# Mutations in an antibody Fv against a CRM domain-containing protein

The target was a CRM domain-containing protein: MLSREKKSLRQIAHHLDSVILVGDQGVTSGVELETERALKDHELIKVKISISDREARDLAAHALAATCHAEIVQRIGRVFVFYRENPKANPKLSNVKRFA

The starting Fv, numbered sequentially along its heavy (H:) and light (L:) chains, was: VH: DVQLQESGPSLVKPSQTLSLTCSVTGDSVSNNYWSWIRKFPGNRLEYMGYVRSSGYIYYNPSLKSRISITRDTSKNQYYLDLNSVTTEDTATYYCANGIGEYWGQGTLVTVSA VL: DIVLTQSPATLSVTPGNSVSLSCRASQSVGFNLHWYQQKSHESPRLLIKAAILRVSGIPSRFSGSGSGTDFTLSINSVETEDFGMYFCQQDTPKSNTFGGGTKLEIK

All structures and effects on binding described here were predicted by computation, not measured.

## L:Ile52 to Arg

L:Ile52, in CDR-L2, rested against target Leu59 and Ala63. With Arg in its place, the variant ranked worse than the starting design, which remained the baseline. No reliable binding mode emerged, perhaps because a charged side chain suited this nonpolar patch poorly.

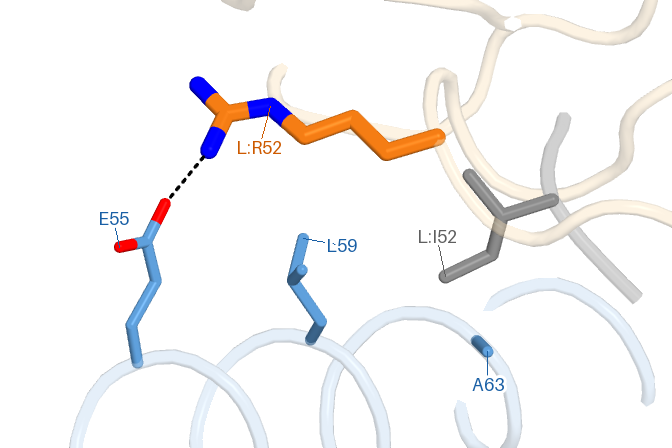
L:Ile52 (gray) to Arg (orange), with target Glu55, Leu59 and Ala63 in blue. In every panel, a dashed line is a polar contact in that particular model; a bond that most other predictions lack is treated as absent in the text.

## L:Ile52 to Tyr and L:Thr92 to Leu

The same isoleucine became Tyr, while L:Thr92, a CDR-L3 residue without lasting target contact, became Leu. The pair was predicted to improve binding and became the baseline. L:Tyr52 kept the packing against target Leu59 and Ala63 and added hydrogen bonds to the backbone of Leu59 and Ala60. L:Leu92 found no steady partner, so the tyrosine was the likelier contributor, although it was not tested alone.

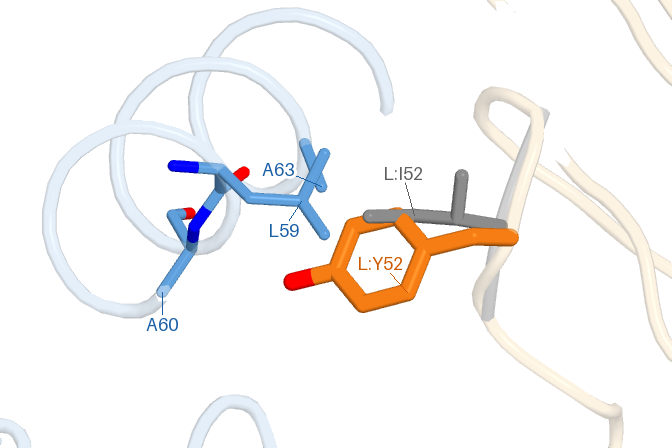
L:Ile52 to Tyr, with target Leu59, Ala60 and Ala63.

## H:Arg52 to Asp and L:Leu53 to Tyr

Asp replaced H:Arg52 in CDR-H2, near the like-charged target Arg84, and Tyr replaced L:Leu53, which lay against target Val27 and Ala63. The variant ranked far worse and was dropped. Its position on the target was uncertain. The larger ring may have crowded the leucine's site, or the arginine may have been useful despite its positive neighbor.

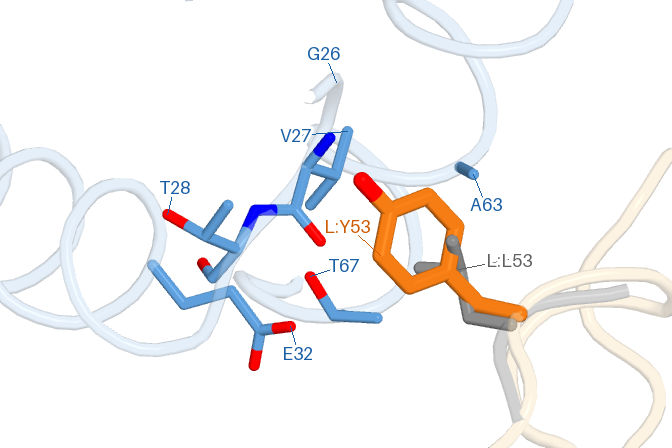
L:Leu53 to Tyr, overlaid on the baseline pose near target Val27, Glu32, Ala63 and Thr67.

## L:Asn32 to Val

L:Asn32, in CDR-L1, contacted target Ala66. Mutation to Val alone was predicted to impair binding severely, and the baseline stood. The complex could not be modelled with confidence, but valine's branching close to the backbone may have fitted badly here.

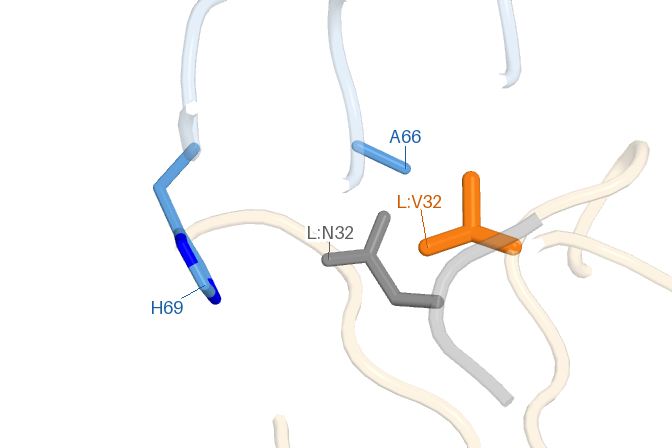
L:Asn32 to Val, with target Ala66 and His69.

## L:Asn32 to Ala and L:Tyr52 to Phe

Ala shortened L:Asn32 beside target Ala66, and Phe removed the hydroxyl from L:Tyr52, which hydrogen-bonded to the target backbone at Leu59 and Ala60. This combination ranked far worse and was discarded. No dependable structure resulted. Loss of the hydroxyl's bonds was a plausible cause, though the two mutations were not separated.

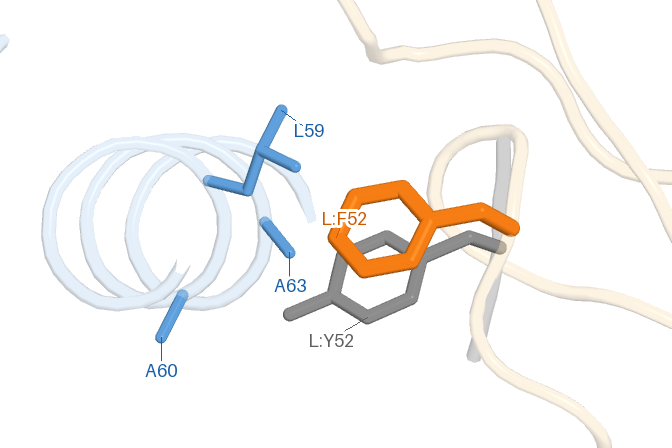
L:Tyr52 to Phe, with target Leu59, Ala60 and Ala63.

## H:Tyr33 to Arg

H:Tyr33, in CDR-H1, packed against and hydrogen-bonded to target His69. Its replacement by Arg was predicted to improve binding greatly and was carried forward. The arginine only grazed target Thr67 and His69, but His69 gained a hydrogen bond with the L:Asp91 backbone and packing from L:Pro93. Removing the ring may have let the histidine settle against CDR-L3.

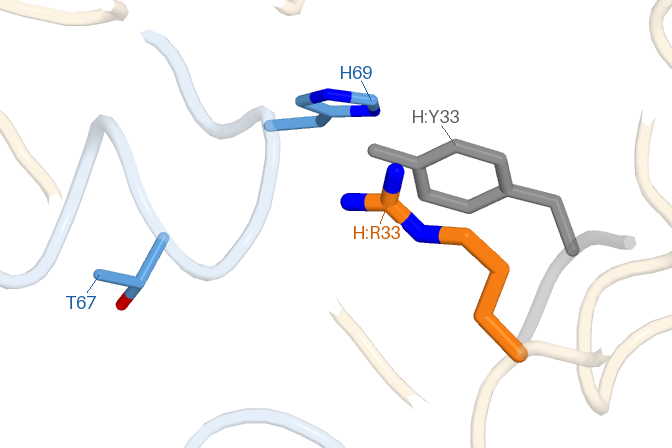
H:Tyr33 to Arg, with target Thr67 and His69.

## H:Asn32 to His and L:Tyr52 to Glu

H:Asn32, in marginal contact with target Leu33, became His, and L:Tyr52, on the patch around target Leu59 and Ala63, became Glu. Ranking far worse, the variant was set aside. It had no well-defined pose. A carboxylate would probably be a poor match for nonpolar side chains and backbone carbonyls, although the histidine could also have contributed.

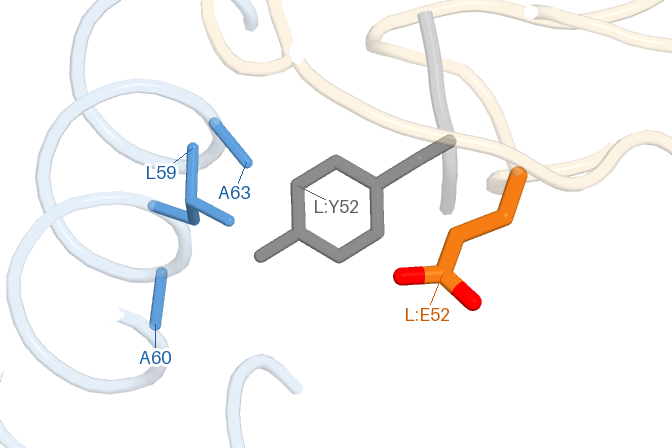
L:Tyr52 to Glu, with target Leu59, Ala60 and Ala63.

## H:Ile99 to Val and H:Glu101 to Asp

In CDR-H3, H:Ile99, which touched target Thr67, was shortened to Val, and H:Glu101, near the like-charged target Glu32, to Asp. The variant ranked better and became the baseline. Both the packing and the charge pairing persisted. Elsewhere, H:Asn32 now packed against target Leu33, H:Arg52 met target Glu36, and H:Ser53 hydrogen-bonded to that glutamate, while L:Asp91 lost its packing with target His69. The smaller side chains may together have let the other heavy-chain loops approach.

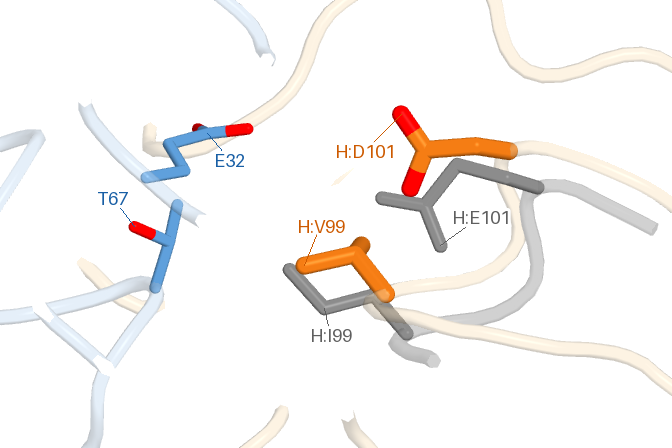
H:Ile99 to Val and H:Glu101 to Asp, with target Glu32 and Thr67.

## H:Ser54 to Thr and L:Pro93 to Lys

Thr replaced H:Ser54, which brushed target Lys40, Asn86 and Lys88, and Lys replaced L:Pro93, which sat against target His69. The pair was predicted to impair binding substantially and was not kept. H:Thr54 only skimmed Lys88, and L:Lys93 made no stable contact. H:Asn32, H:Tyr50 and H:Arg52 also lost packing against target Leu33, His69 and Glu36, respectively. Exchanging a rigid proline for a flexible, positive residue may have disturbed the wider fit.

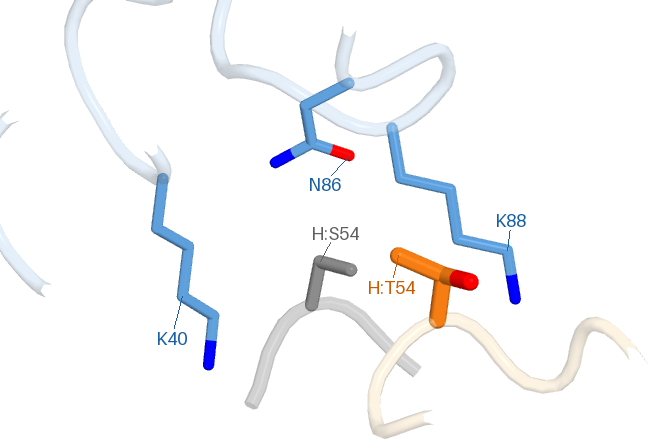
H:Ser54 to Thr, with target Lys40, Asn86 and Lys88.

## H:Tyr50 to Glu and L:Phe31 to Glu

H:Tyr50 lay against target His69, and L:Phe31 against target Leu59 and His62. With Glu at both positions, the variant ranked far worse, leaving the baseline unchanged. No convincing complex was obtained, probably because charged side chains could not replace the aromatic packing at one or both sites.

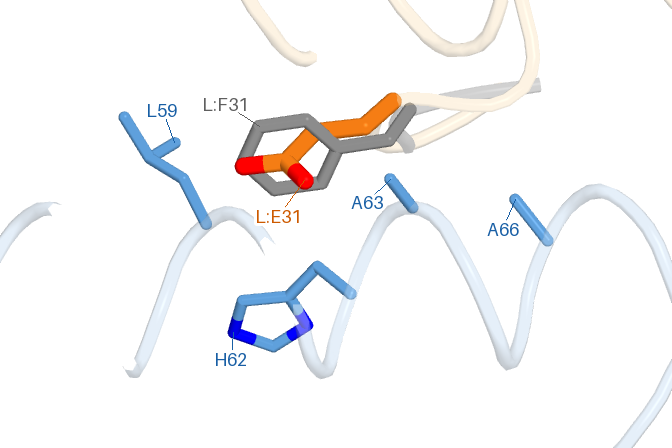
L:Phe31 to Glu, overlaid on the baseline pose near target Leu59, His62, Ala63 and Ala66.

## H:Arg33 to Lys and L:Ala50 to Val

H:Arg33, by now hydrogen-bonded to the backbone of target Thr67, became Lys, and L:Ala50, against target Ala63, became Val. These mutations were predicted to impair binding sharply and were rejected. The new contacts could not be assigned reliably. Lysine may have failed to reproduce arginine's bonding geometry, or valine may have overfilled the space between the two alanine positions.

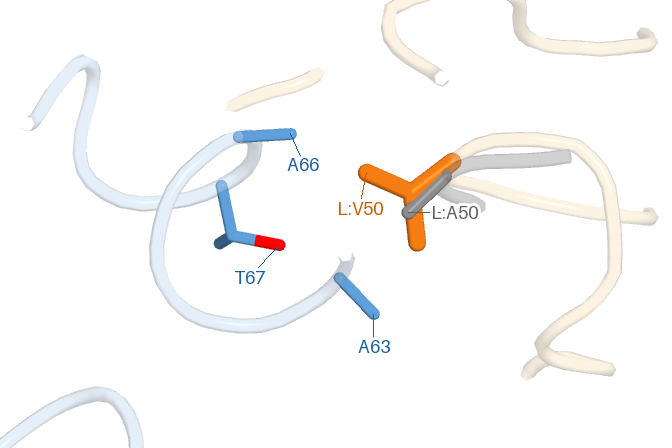
L:Ala50 to Val, with target Ala63, Ala66 and Thr67.

## H:Val99 to Leu and L:Tyr52 to Met

Leu replaced H:Val99 beside target Thr67, and Met replaced L:Tyr52 beside target Leu59, Ala60 and Ala63. The result ranked far worse and was not retained. Its binding mode was unresolved. Methionine lacked the tyrosine's ring and hydroxyl, and leucine added bulk to CDR-H3, so either could have been responsible.

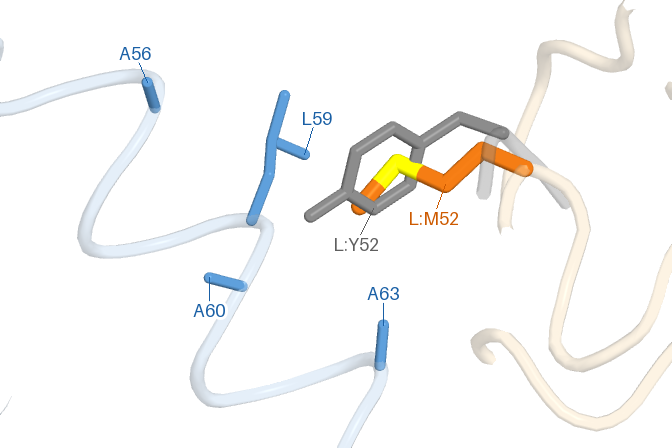
L:Tyr52 to Met, with target Ala56, Leu59, Ala60 and Ala63.

## L:Asn32 to Ala and L:Ala51 to Met

L:Asn32, which now both touched target Ala66 and hydrogen-bonded to its backbone, became Ala. L:Ala51, with no consistent contact, became Met. The variant was predicted to improve binding and took over as the baseline. L:Ala32 and L:Met51 only lightly touched target Ala66 and Leu59, respectively. H:Asp101 was no longer close to target Glu32, and L:Lys49 stopped packing against target Thr67. Reduced repulsion may have helped, but the contacts did not clearly explain the gain. The result also pointed toward L:Phe52 as the liability in the earlier L:Ala32 variant.

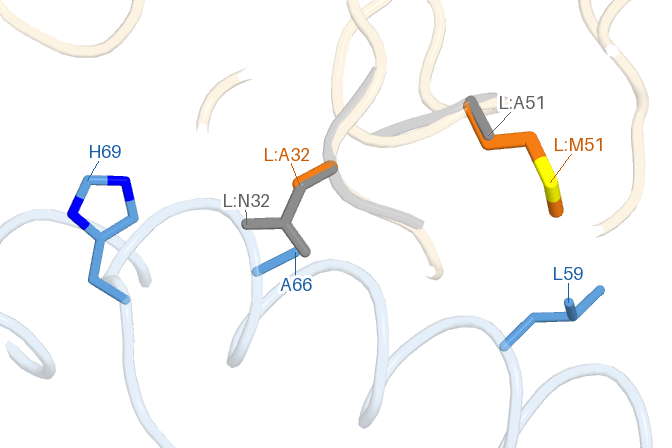
L:Asn32 to Ala and L:Ala51 to Met, with target Leu59, Ala66 and His69.

## H:Arg52 to Leu and L:Leu92 to Gln

H:Arg52 now formed a salt bridge with target Glu36, hydrogen-bonded to His69 and lay against Arg84. It became Leu, while L:Leu92, which grazed His69, became Gln. The variant ranked far worse, and the baseline held. H:Leu52 made no lasting contact, and L:Gln92 remained peripheral. H:Arg33 switched its hydrogen bond from the target Thr67 backbone to His69, and L:Tyr52 lost its bond to target Leu59. Losing the arginine's polar contacts probably outweighed any relief of repulsion.

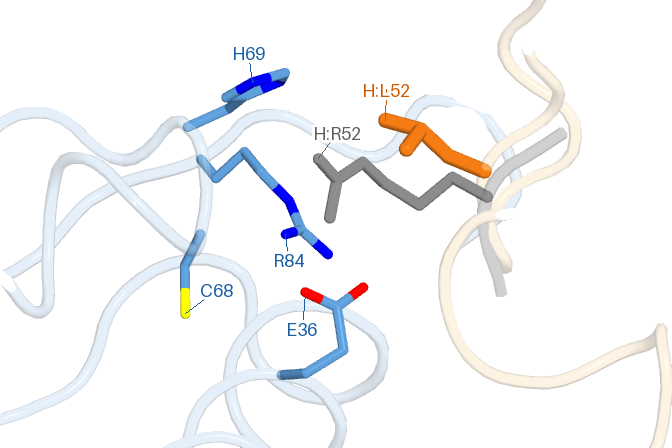
H:Arg52 to Leu, with target Glu36, Cys68, His69 and Arg84.

## H:Ser54 to Thr and L:Pro93 to Glu

H:Ser54, still just reaching target Lys40, Asn86 and Lys88, became Thr, and L:Pro93, against target His69, became Glu. Predicted binding was essentially unchanged, and neither mutation was adopted. H:Thr54 packed against Lys40 and Asn86, and L:Glu93 preserved the His69 contact, but H:Asp101 again approached target Glu32. Although the baselines differed, this suggested that L:Lys93 had driven the earlier loss and that proline was not essential.

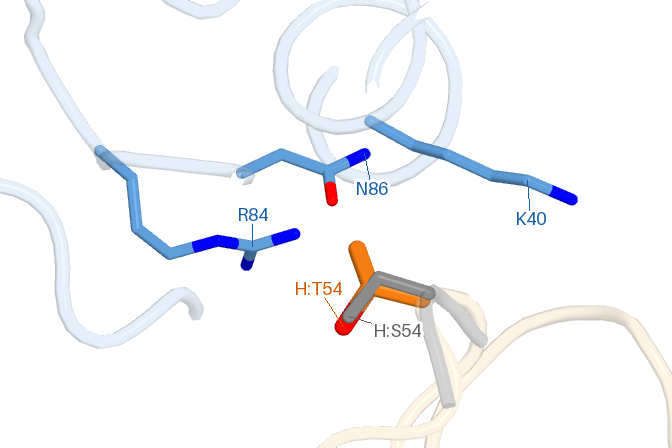
H:Ser54 to Thr, with target Lys40, Arg84 and Asn86.

## H:Arg52 to Tyr and L:Leu92 to Phe

Tyr replaced H:Arg52 among target Glu36, His69 and Arg84, and Phe replaced L:Leu92 at the edge of His69. The pair was predicted to impair binding strongly and was dropped. H:Tyr52 hydrogen-bonded to target Glu36, Arg84 and the Cys68 backbone and packed against His69 and Arg84, whereas L:Phe92 had no steady partner. H:Arg33 again moved from Thr67 to His69, which lost its L:Asp91 backbone bond and L:Pro93 packing. The new contacts apparently could not offset this rearrangement and the missing salt bridge.

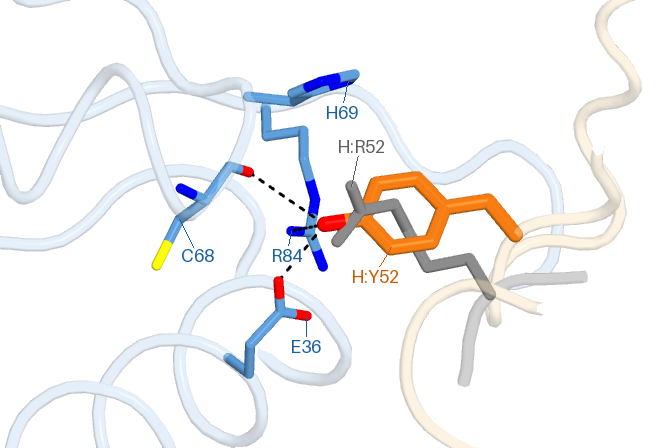
H:Arg52 to Tyr, with target Glu36, Cys68, His69 and Arg84.

## The resulting design and what the predictions favored

The best design was: VH: DVQLQESGPSLVKPSQTLSLTCSVTGDSVSNNRWSWIRKFPGNRLEYMGYVRSSGYIYYNPSLKSRISITRDTSKNQYYLDLNSVTTEDTATYYCANGVGDYWGQGTLVTVSA VL: DIVLTQSPATLSVTPGNSVSLSCRASQSVGFALHWYQQKSHESPRLLIKAMYLRVSGIPSRFSGSGSGTDFTLSINSVETEDFGMYFCQQDLPKSNTFGGGTKLEIK

It ranked far better than the start and carried H:Tyr33 to Arg, H:Ile99 to Val, H:Glu101 to Asp, L:Asn32 to Ala, L:Ala51 to Met, L:Ile52 to Tyr and L:Thr92 to Leu.

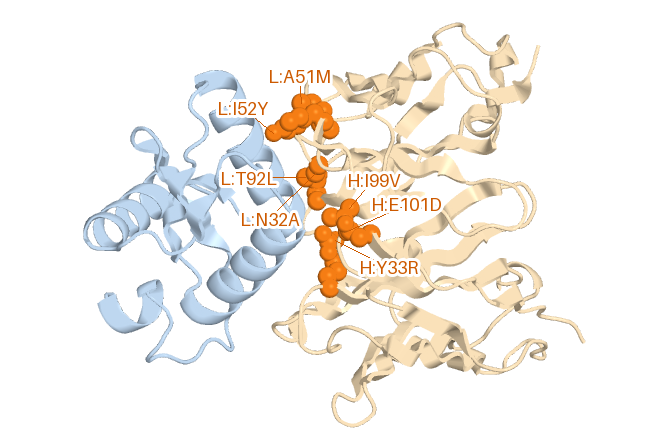
The final complex, with the target pale blue, the binder pale orange and the mutated side chains as orange spheres.

Along the target helix bearing Leu59 and Ala63, the predictions favored uncharged packing from aromatic L:Phe31, small L:Ala50, aliphatic L:Leu53 and L:Tyr52, which also hydrogen-bonded to the backbone. Target His69 was best accommodated by H:Tyr50, H:Arg52, L:Asp91 and L:Pro93. Beside it, Thr67 met compact H:Val99 and H:Arg33, the only mutation to give a predicted gain in isolation. The target's acidic residues paired with positive side chains, Glu32 with framework L:Lys49 and Glu36 with H:Arg52, supported by H:Ser53.

The predictions argued directly against L:Arg52 and L:Val32. Less certainly, because the mutations came in pairs, they disfavored replacing H:Arg33, H:Arg52 or L:Tyr52, exchanging interface aromatics for Glu, introducing L:Lys93, and enlarging L:Ala50, L:Leu53 or H:Val99.